# Substitutions in an antibody Fv against a DUF2922 protein

The target was a DUF2922 domain-containing protein from Bacillaceae.

Target sequence: MDKVLELYFITADEKTAKIQIEDPVEPVDEAKVRAAMNEMIASQAFKNSAGPYVSAKEARLVATTKTTYLF

Starting Fv, numbered sequentially along each chain: VH: QVQLQQSGAELMKPGASVKISCKATGYTYKHSISEWVKQRPGHGLEWIGEIELHFSVKHYNEKFKGKATFTADKSSNTAYMQLSSLTSEDSAVYYCARVIVRSGIRMYYWGQGTSVTVSS VL: DIKMTQSPSSMYASLGERVTITCKASQDIRNNLNWFQQKPGKSPKTLIYRASKLADGVPSRFSGSGSGQDYSLTISSLEYEDMGIYYCLQYFTNLNTFGSGTKLEIK

Here is the predicted structure of the unmutated complex.
């Protein structure tokens, strides 16, 4: 099962930006995710057309299931 | 001390692809960025784009979308830029820079440059 | 995209003169601007971080100033070794932009 950790940040124009992490280490620890997102903000390596990201909004662990019907 | 080493000069034929490497040593920092810059003879510096090395988050100057592709190997602290479908307009020196933030300051460390020459 | 207008494109100055080079951004870049010097055949060298912070090992005759959209690099007393091409770079957004460069020559 392929899982993706989606990290959502607030940008300087009060909009949302997403960074997607493939194959996250499980189990996903909320405190570690929050710390990593704060580290990403402090690094200023992550930004968009409104500038550097300013705060963490949320994180989602997304799992995708596919069902195939052969005919 | 931070040091950057780029791969050596390349003589290329039109239509080929080339991959330039940029290895950094002398630091351990998770979210460093590699920025790529083009300079044709007698011309100014032109920003191609950047890659954040831990998550491979990339941004390209629109002019270079489809021309340049960034990758990274974080285990070796090496960034790569591939230039595709080479023409004589791609003949230039290509610089990488590693960007590290310390104490709120974005510090730039430059590689020595890689000369790419595309025959006519 | 943020446009950087750098001026002058080239200049001649005498030893000991005060030299000022400017960059104007098309929008507020919140001091997210560095200055670089490039000598012929060499990689760029960082002079100024974040509009005004002098990089380590750079002579104190170099200074940066400005805010918002308007930024300047000043050499208080020009020395022969200061000949070269000077560039600003904005990094406020995810799409960085160089100024066009200023070639500085000694007359």

All structures and binding outcomes here were computed, and none was measured in an assay.

## 1. VH F55R and VH V101L

The binding prediction for VH F55R with VH V101L was a large loss. VH F55, in CDR-H2, had rested against a hydrophobic patch formed by target I21, M40 and F46, while VH V101, in CDR-H3, had met target S43 and Q44. The variant could not be placed reliably. Putting a charged arginine against that patch was a plausible cause, though the substitutions were not separated.

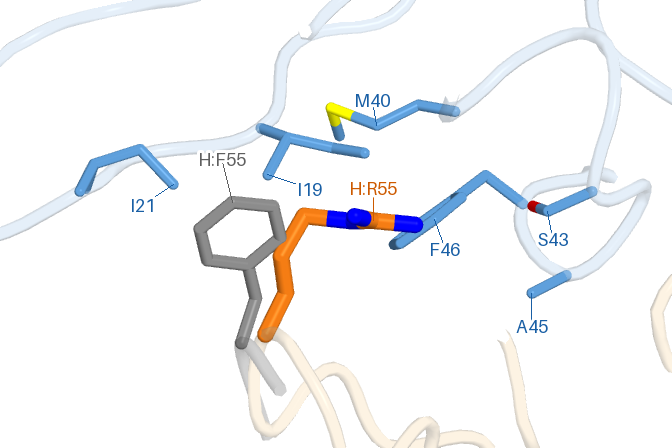
VH F55R overlaid on the earlier pose near target I21, M40 and F46, with the old side chain gray, the new one orange and target residues blue. In every panel, a dashed line is a polar contact in that particular model; the discussion ignores those that don't recur across predictions.

## 2. VH E52S

In the model, VH E52S appeared to leave the antibody worse at binding. The CDR-H2 glutamate had packed against target F46, which the shorter serine hardly reached. The binder shifted: despite some new contacts, VH H31 lost target M40 and F46, and VH F55 lost target I21. Glutamate's length probably helped seat these loops on the hydrophobic patch.

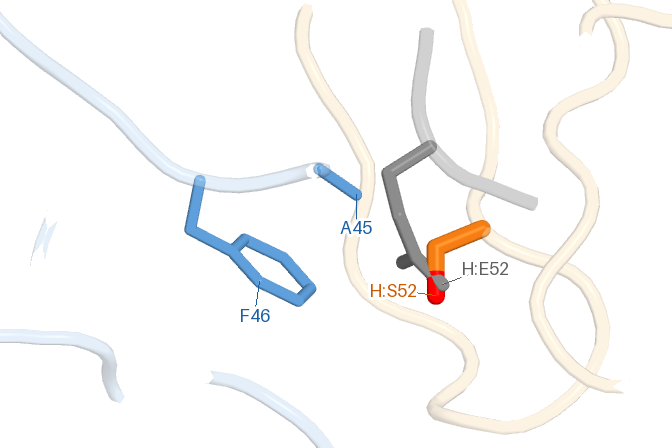
VH E52S beside target A45 and F46.

## 3. VH Y29F, VH R106L and VL T93V

This variant combined VH Y29F, VH R106L and VL T93V, and predicted binding declined steeply. VH Y29 (CDR-H1) had grazed target S43, and VH R106 (CDR-H3) had sat near the similarly charged target K47. VL T93 (CDR-L3) had made a backbone hydrogen bond to that lysine and touched target S49. Any relief of charge repulsion was evidently outweighed, but no dependable structure emerged to show how.

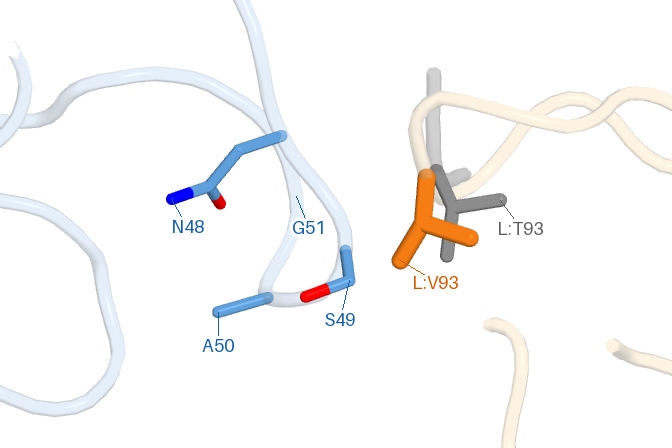
VL T93V overlaid on the earlier pose, with target N48, S49, A50 and G51.

## 4. VH Y29F, VH E50M and VL N94D

VH Y29F, VH E50M and VL N94D were predicted to make a looser binder than the current lead. VL N94, in CDR-L3, had hydrogen-bonded to the backbone of target N48 and S49. Aspartate still packed against target K47 and N48 but lost both bonds, perhaps partly because its side chain lacks a hydrogen-bond donor. Neither new VH residue touched the target consistently, although indirect effects remained possible.

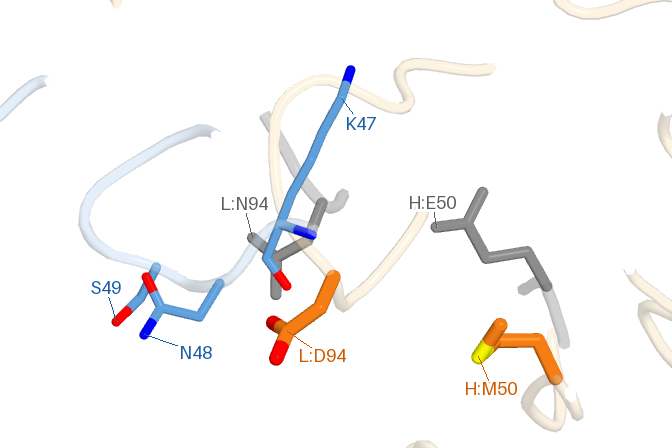
VL N94D and VH E50M with target K47, N48 and S49.

## 5. VL Y91R and VL F92M

With VL Y91R and VL F92M, modelled recognition of the target was poorer. In CDR-L3, VL Y91 had made a backbone hydrogen bond to target K47, and VL F92 had lain across target A50, G51 and P52. The new arrangement was uncertain. Either adding positive charge near the lysine or removing a flat ring from that loop could have hurt.

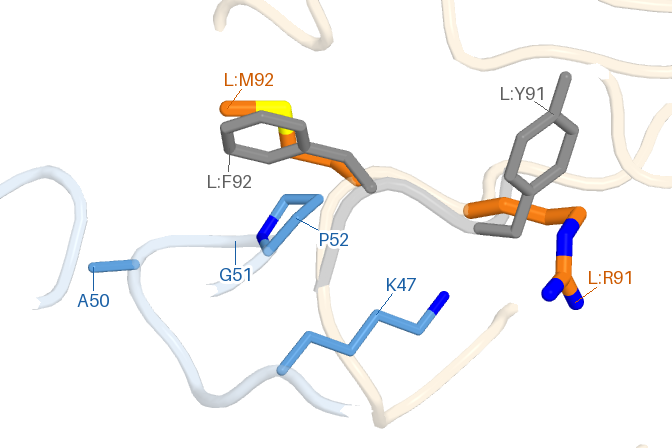
VL F92M and VL Y91R overlaid on the earlier pose, with target K47, A50, G51 and P52.

## 6. VH R106N and VL Y91L

The computed call for VH R106N with VL Y91L was essentially no change. Asparagine removed the like charge near target K47 and only brushed target A42 and Q44. Leucine kept the backbone bond to that lysine and added packing against target Q44. As the binder shifted, VH E50 gained a salt bridge to target K47, but VH K30 lost its bridge to target E39, and VH H31 left target M40 and S43. These trades apparently cancelled, and the current lead stayed.

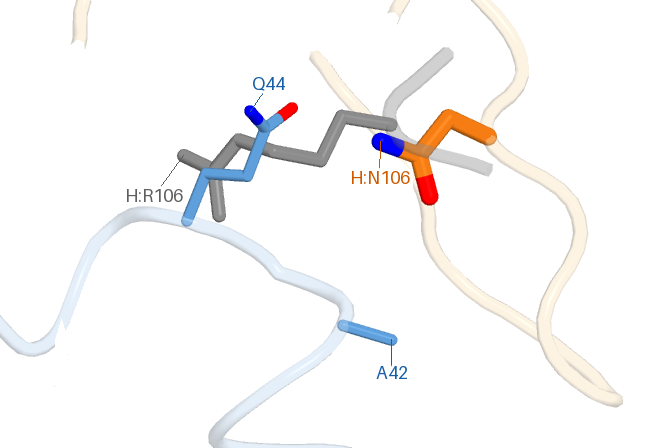
VH R106N near target A42 and Q44, with the old binder overlaid on the new pose.

## 7. VH I33H, VH V101M and VL F92Q

VH I33H, VH V101M and VL F92Q appeared to weaken binding in the model. All three original residues had supplied nonpolar packing: VH I33 (CDR-H1) against target A45, VH V101 against target S43 and Q44, and VL F92 against target A50 through P52. Histidine and glutamine may have been too polar for those surfaces, but there was no trustworthy pose to check this against.

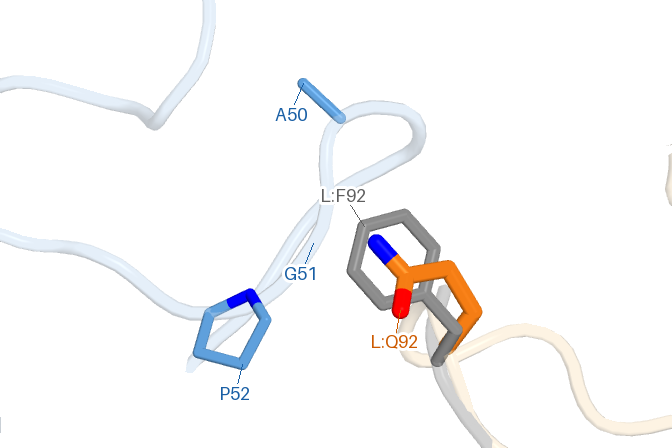
VL F92Q overlaid on the earlier pose, with target A50, G51 and P52.

## 8. VH V57R, VL Y91F and VL F92R

The substitutions were VH V57R, VL Y91F and VL F92R, and the predicted outcome was a sharp decline. VH V57, in CDR-H2, had touched target F46, and VL F92 had covered the target loop around G51. VL Y91 had bonded through its backbone, which phenylalanine could in principle also do. The two arginines at nonpolar contacts were therefore the likelier culprits, although the complex could not be modelled with confidence.

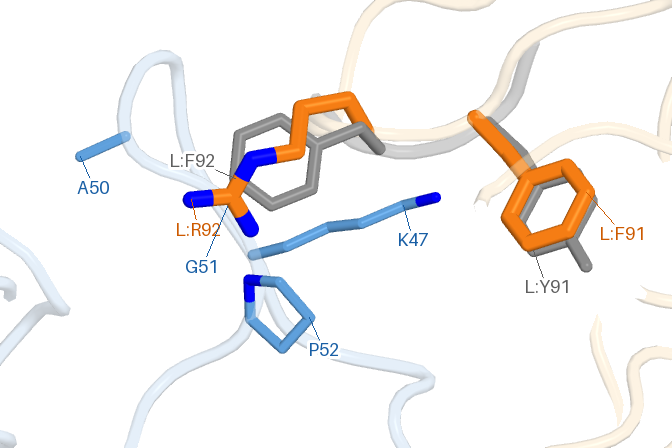
VL F92R and VL Y91F overlaid on the earlier pose, with target K47, A50, G51 and P52.

## 9. VH F55L and VH V57L

VH F55L with VH V57L was expected to bind neither tighter nor looser than the current lead. VH L55 kept target I21 and F46 but gave up M40, while VH L57 held target F46 and also reached I19. Elsewhere, VL R30 gained polar contacts with target A12 and D13, and VL F92 lost target A50. The patch seemed to accept other hydrophobic shapes, but the pair was not carried forward.

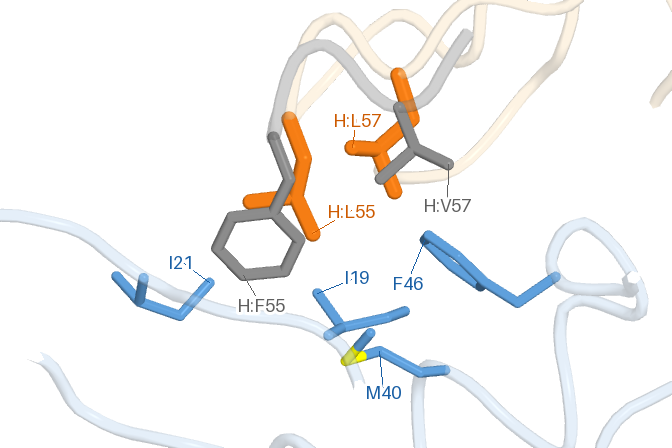
VH F55L and VH V57L with target I19, I21, M40 and F46.

## 10. VH I33T, VH F55E and VL Y91I

In the variant carrying VH I33T, VH F55E and VL Y91I, predicted recognition was poorer. Threonine shortened the side chain that had met target A45, glutamate replaced the ring on target I21, M40 and F46, and isoleucine added branching beside the backbone bond to target K47. The new contacts were unresolved, but burying a carboxylate in the hydrophobic patch would probably have been costly.

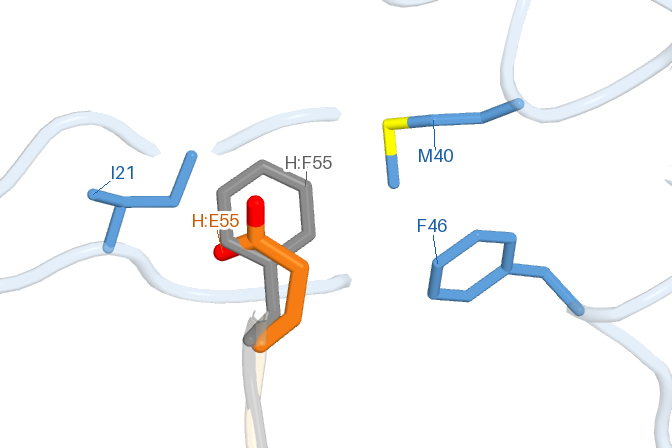
VH F55E with target I21, M40 and F46.

## 11. VH F55T, VL Y91F and VL N94Y

The prediction for VH F55T, VL Y91F and VL N94Y was a large loss of binding, and no reliable pose was found. Threonine was probably too small and polar to cover target I21, M40 and F46. Tyrosine may also have crowded the backbone of target N48 and S49, where VL N94 had bonded. Neither effect could be separated from the removal of the VL Y91 hydroxyl.

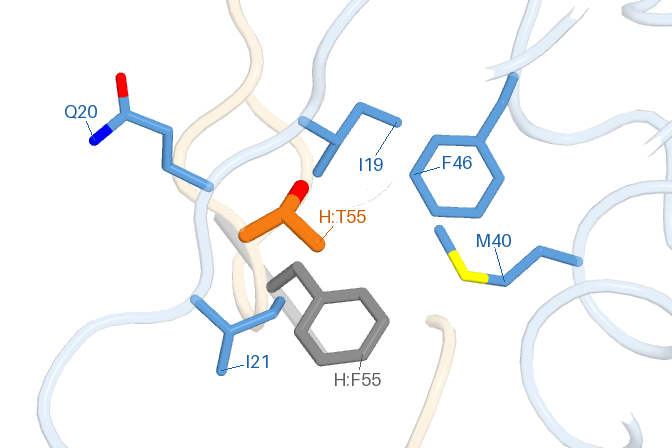
VH F55T with target I19, Q20, I21, M40 and F46.

## 12. VH R106L and VL F92L

In the model, VH R106L with VL F92L left the antibody much worse at binding. Leucines replaced the charge near target K47 and the ring over target A50 through P52, and the binder's placement became uncertain. Hydrophobicity alone may not have sufficed at VL 92. However, VH R106L had also featured in the steep decline of variant 3, so either substitution could have been responsible.

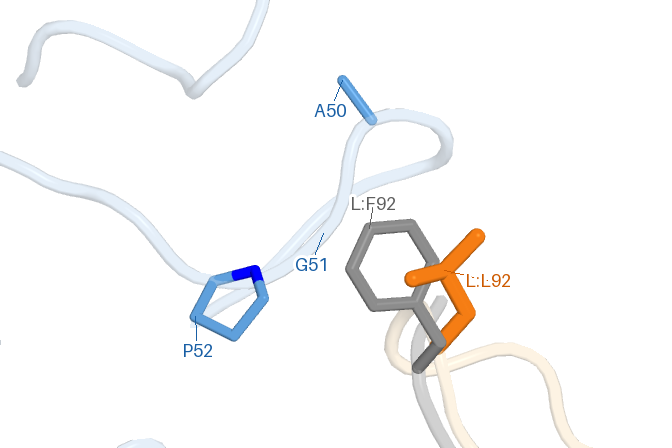
VL F92L overlaid on the earlier pose, with target A50, G51 and P52.

## 13. VL Y91D

A single substitution, VL Y91D, was made, and predicted binding improved. Aspartate kept the backbone hydrogen bond to target K47, and VH G104 in CDR-H3 gained one to target Q44. A small acidic residue may have suited the neighbourhood of the lysine, but no salt bridge appeared, so the contacts explained the gain only partly. This variant became the current lead.

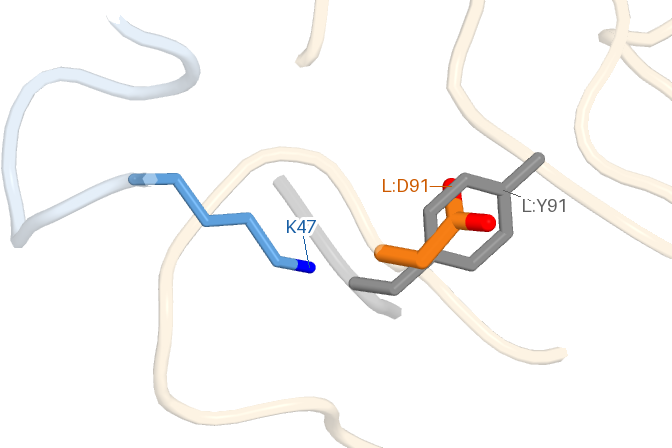
VL Y91D beside target K47.

## 14. VH H31Y, VL T93V and VL N94T

VH H31Y, VL T93V and VL N94T were predicted to make a tighter binder than the current lead. In CDR-H1, tyrosine preserved histidine's packing against target E39, M40, S43 and F46 and added a hydrogen bond to E39, a natural partner for its hydroxyl. VL V93 stayed against target S49, and VL T94 retained packing and backbone pairing with target N48.

Several contacts disappeared, including the backbone bonds from VL 91 and VL 93 to target K47 and the packing of VH V57 on target F46. The new tyrosine bond may have helped offset these losses, though its share was not isolated. VL T93V, also present in variant 3, was evidently acceptable in this company. All three substitutions were carried forward.

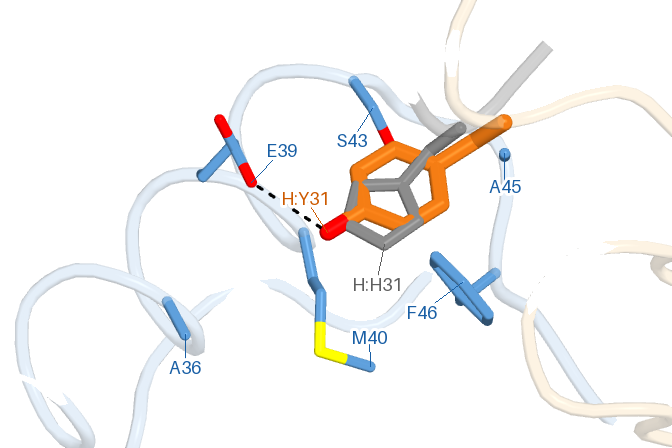
VH H31Y with target E39, M40, S43 and F46.

## 15. VH I105G

In the VH I105G variant, modelled recognition was about the same. The CDR-H3 isoleucine had only skimmed target Q44, and glycine made no lasting contact, while neighbouring VH R106 gained a hydrogen bond to the backbone of target A45. The deleted side chain apparently contributed little, and the substitution was not kept.

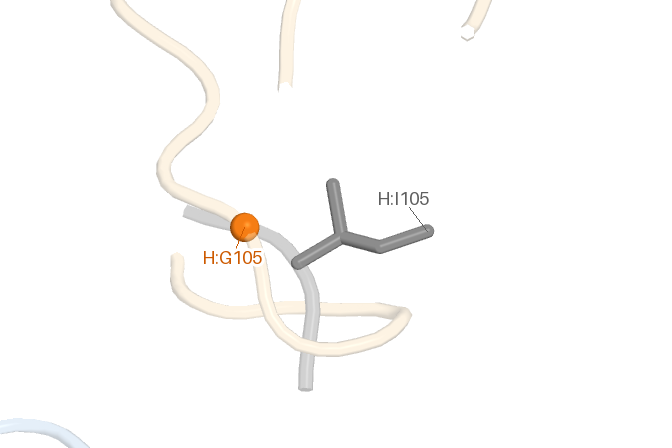
VH I105G, with no target residue near enough to be drawn.

## 16. VH S32P and VH F55Y

The computed call for VH S32P with VH F55Y was a gain in binding. Tyrosine covered target I21, M40 and F46 as phenylalanine had, and neither serine nor proline at VH 32 engaged the target steadily. Elsewhere, VH K30 added packing against target E39, and VH R106 bonded to the backbone of target A45. Proline may have stiffened CDR-H1 in a useful shape, but credit could not be assigned to either substitution. Both entered the current lead.

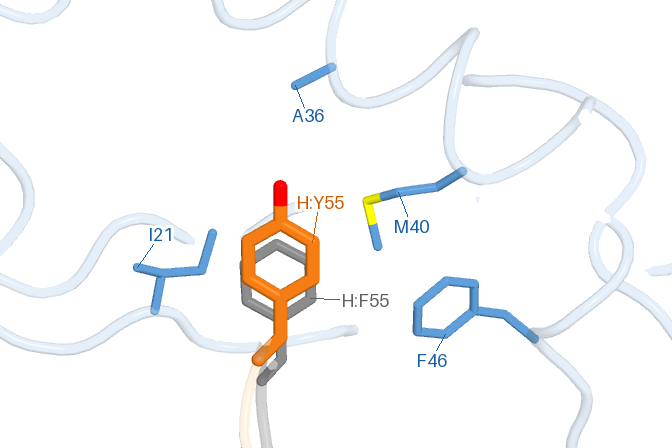
VH F55Y with target I21, A36, M40 and F46.

## 17. VH Y29E and VH V101L

In the model, VH Y29E with VH V101L left binding no better or worse. Glutamate gave up tyrosine's glancing contact with target S43 and A45, while leucine packed against target Q44 and A45 just as valine had. Neither was kept. Tolerance of VH V101L here, albeit in a different background, pointed to VH F55R as the likelier problem in variant 1.

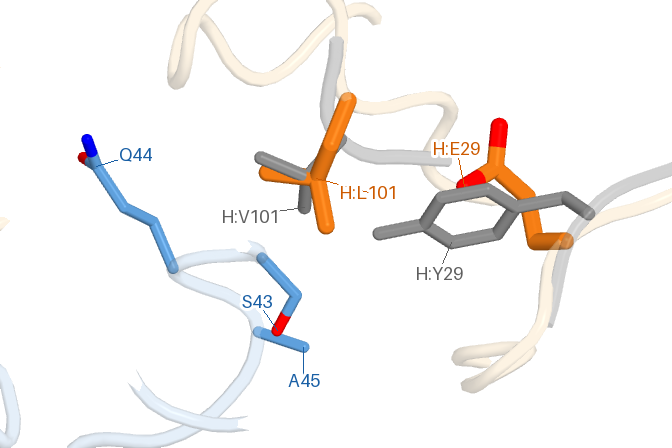
VH V101L and VH Y29E with target S43, Q44 and A45.

## The final design

Variant 16 was the best overall, carrying VH H31Y, S32P and F55Y together with VL Y91D, T93V and N94T. It was predicted to bind far better than the starting Fv, with moderate confidence in the modelled interface.

Final sequence: VH: QVQLQQSGAELMKPGASVKISCKATGYTYKYPISEWVKQRPGHGLEWIGEIELHYSVKHYNEKFKGKATFTADKSSNTAYMQLSSLTSEDSAVYYCARVIVRSGIRMYYWGQGTSVTVSS VL: DIKMTQSPSSMYASLGERVTITCKASQDIRNNLNWFQQKPGKSPKTLIYRASKLADGVPSRFSGSGSGQDYSLTISSLEYEDMGIYYCLQDFVTLNTFGSGTKLEIK

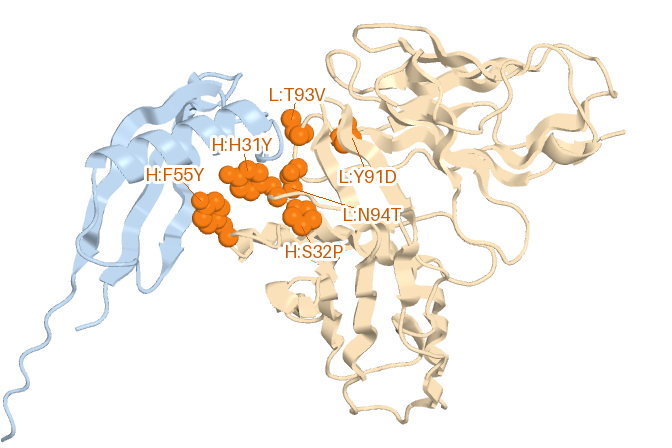
The whole final complex, with the target pale blue, the binder pale orange and side chains that differ from the start as orange spheres.

## What this target wants from a binder

The predictions favored a sizeable, uncharged side chain at VH 55 to cover target I21, M40 and F46. Phenylalanine, tyrosine and leucine were all accommodated, whereas every variant with arginine, glutamate or threonine there fared worse. VH E52 also met target F46, and shortening it to serine was enough to weaken predicted binding.

Along the target helix, the favored design paired target E39 with a salt bridge from VH K30 and a hydrogen bond from VH Y31, which also packed broadly. Nonpolar VH I33 and V101 covered the adjoining target loop around A45.

Farther along that loop, the predictions favored aspartate at VL 91, the only improvement traced to a single substitution. The final design placed a compact threonine at VL 94, pairing with the backbone of target N48 and S49 and joining VL N96 in hydrogen bonds to target K47. VL V93 rested on target S49, and the ring of VL F92 on target P52.

The predictions argued against replacing VL F92, and against aspartate or tyrosine at VL 94, arginine at VH 57 or VL 91, polar residues at VH 33 and leucine at VH 106. These warnings came only from combined substitutions, so they were less certain than the case for keeping VH E52 and introducing VL D91.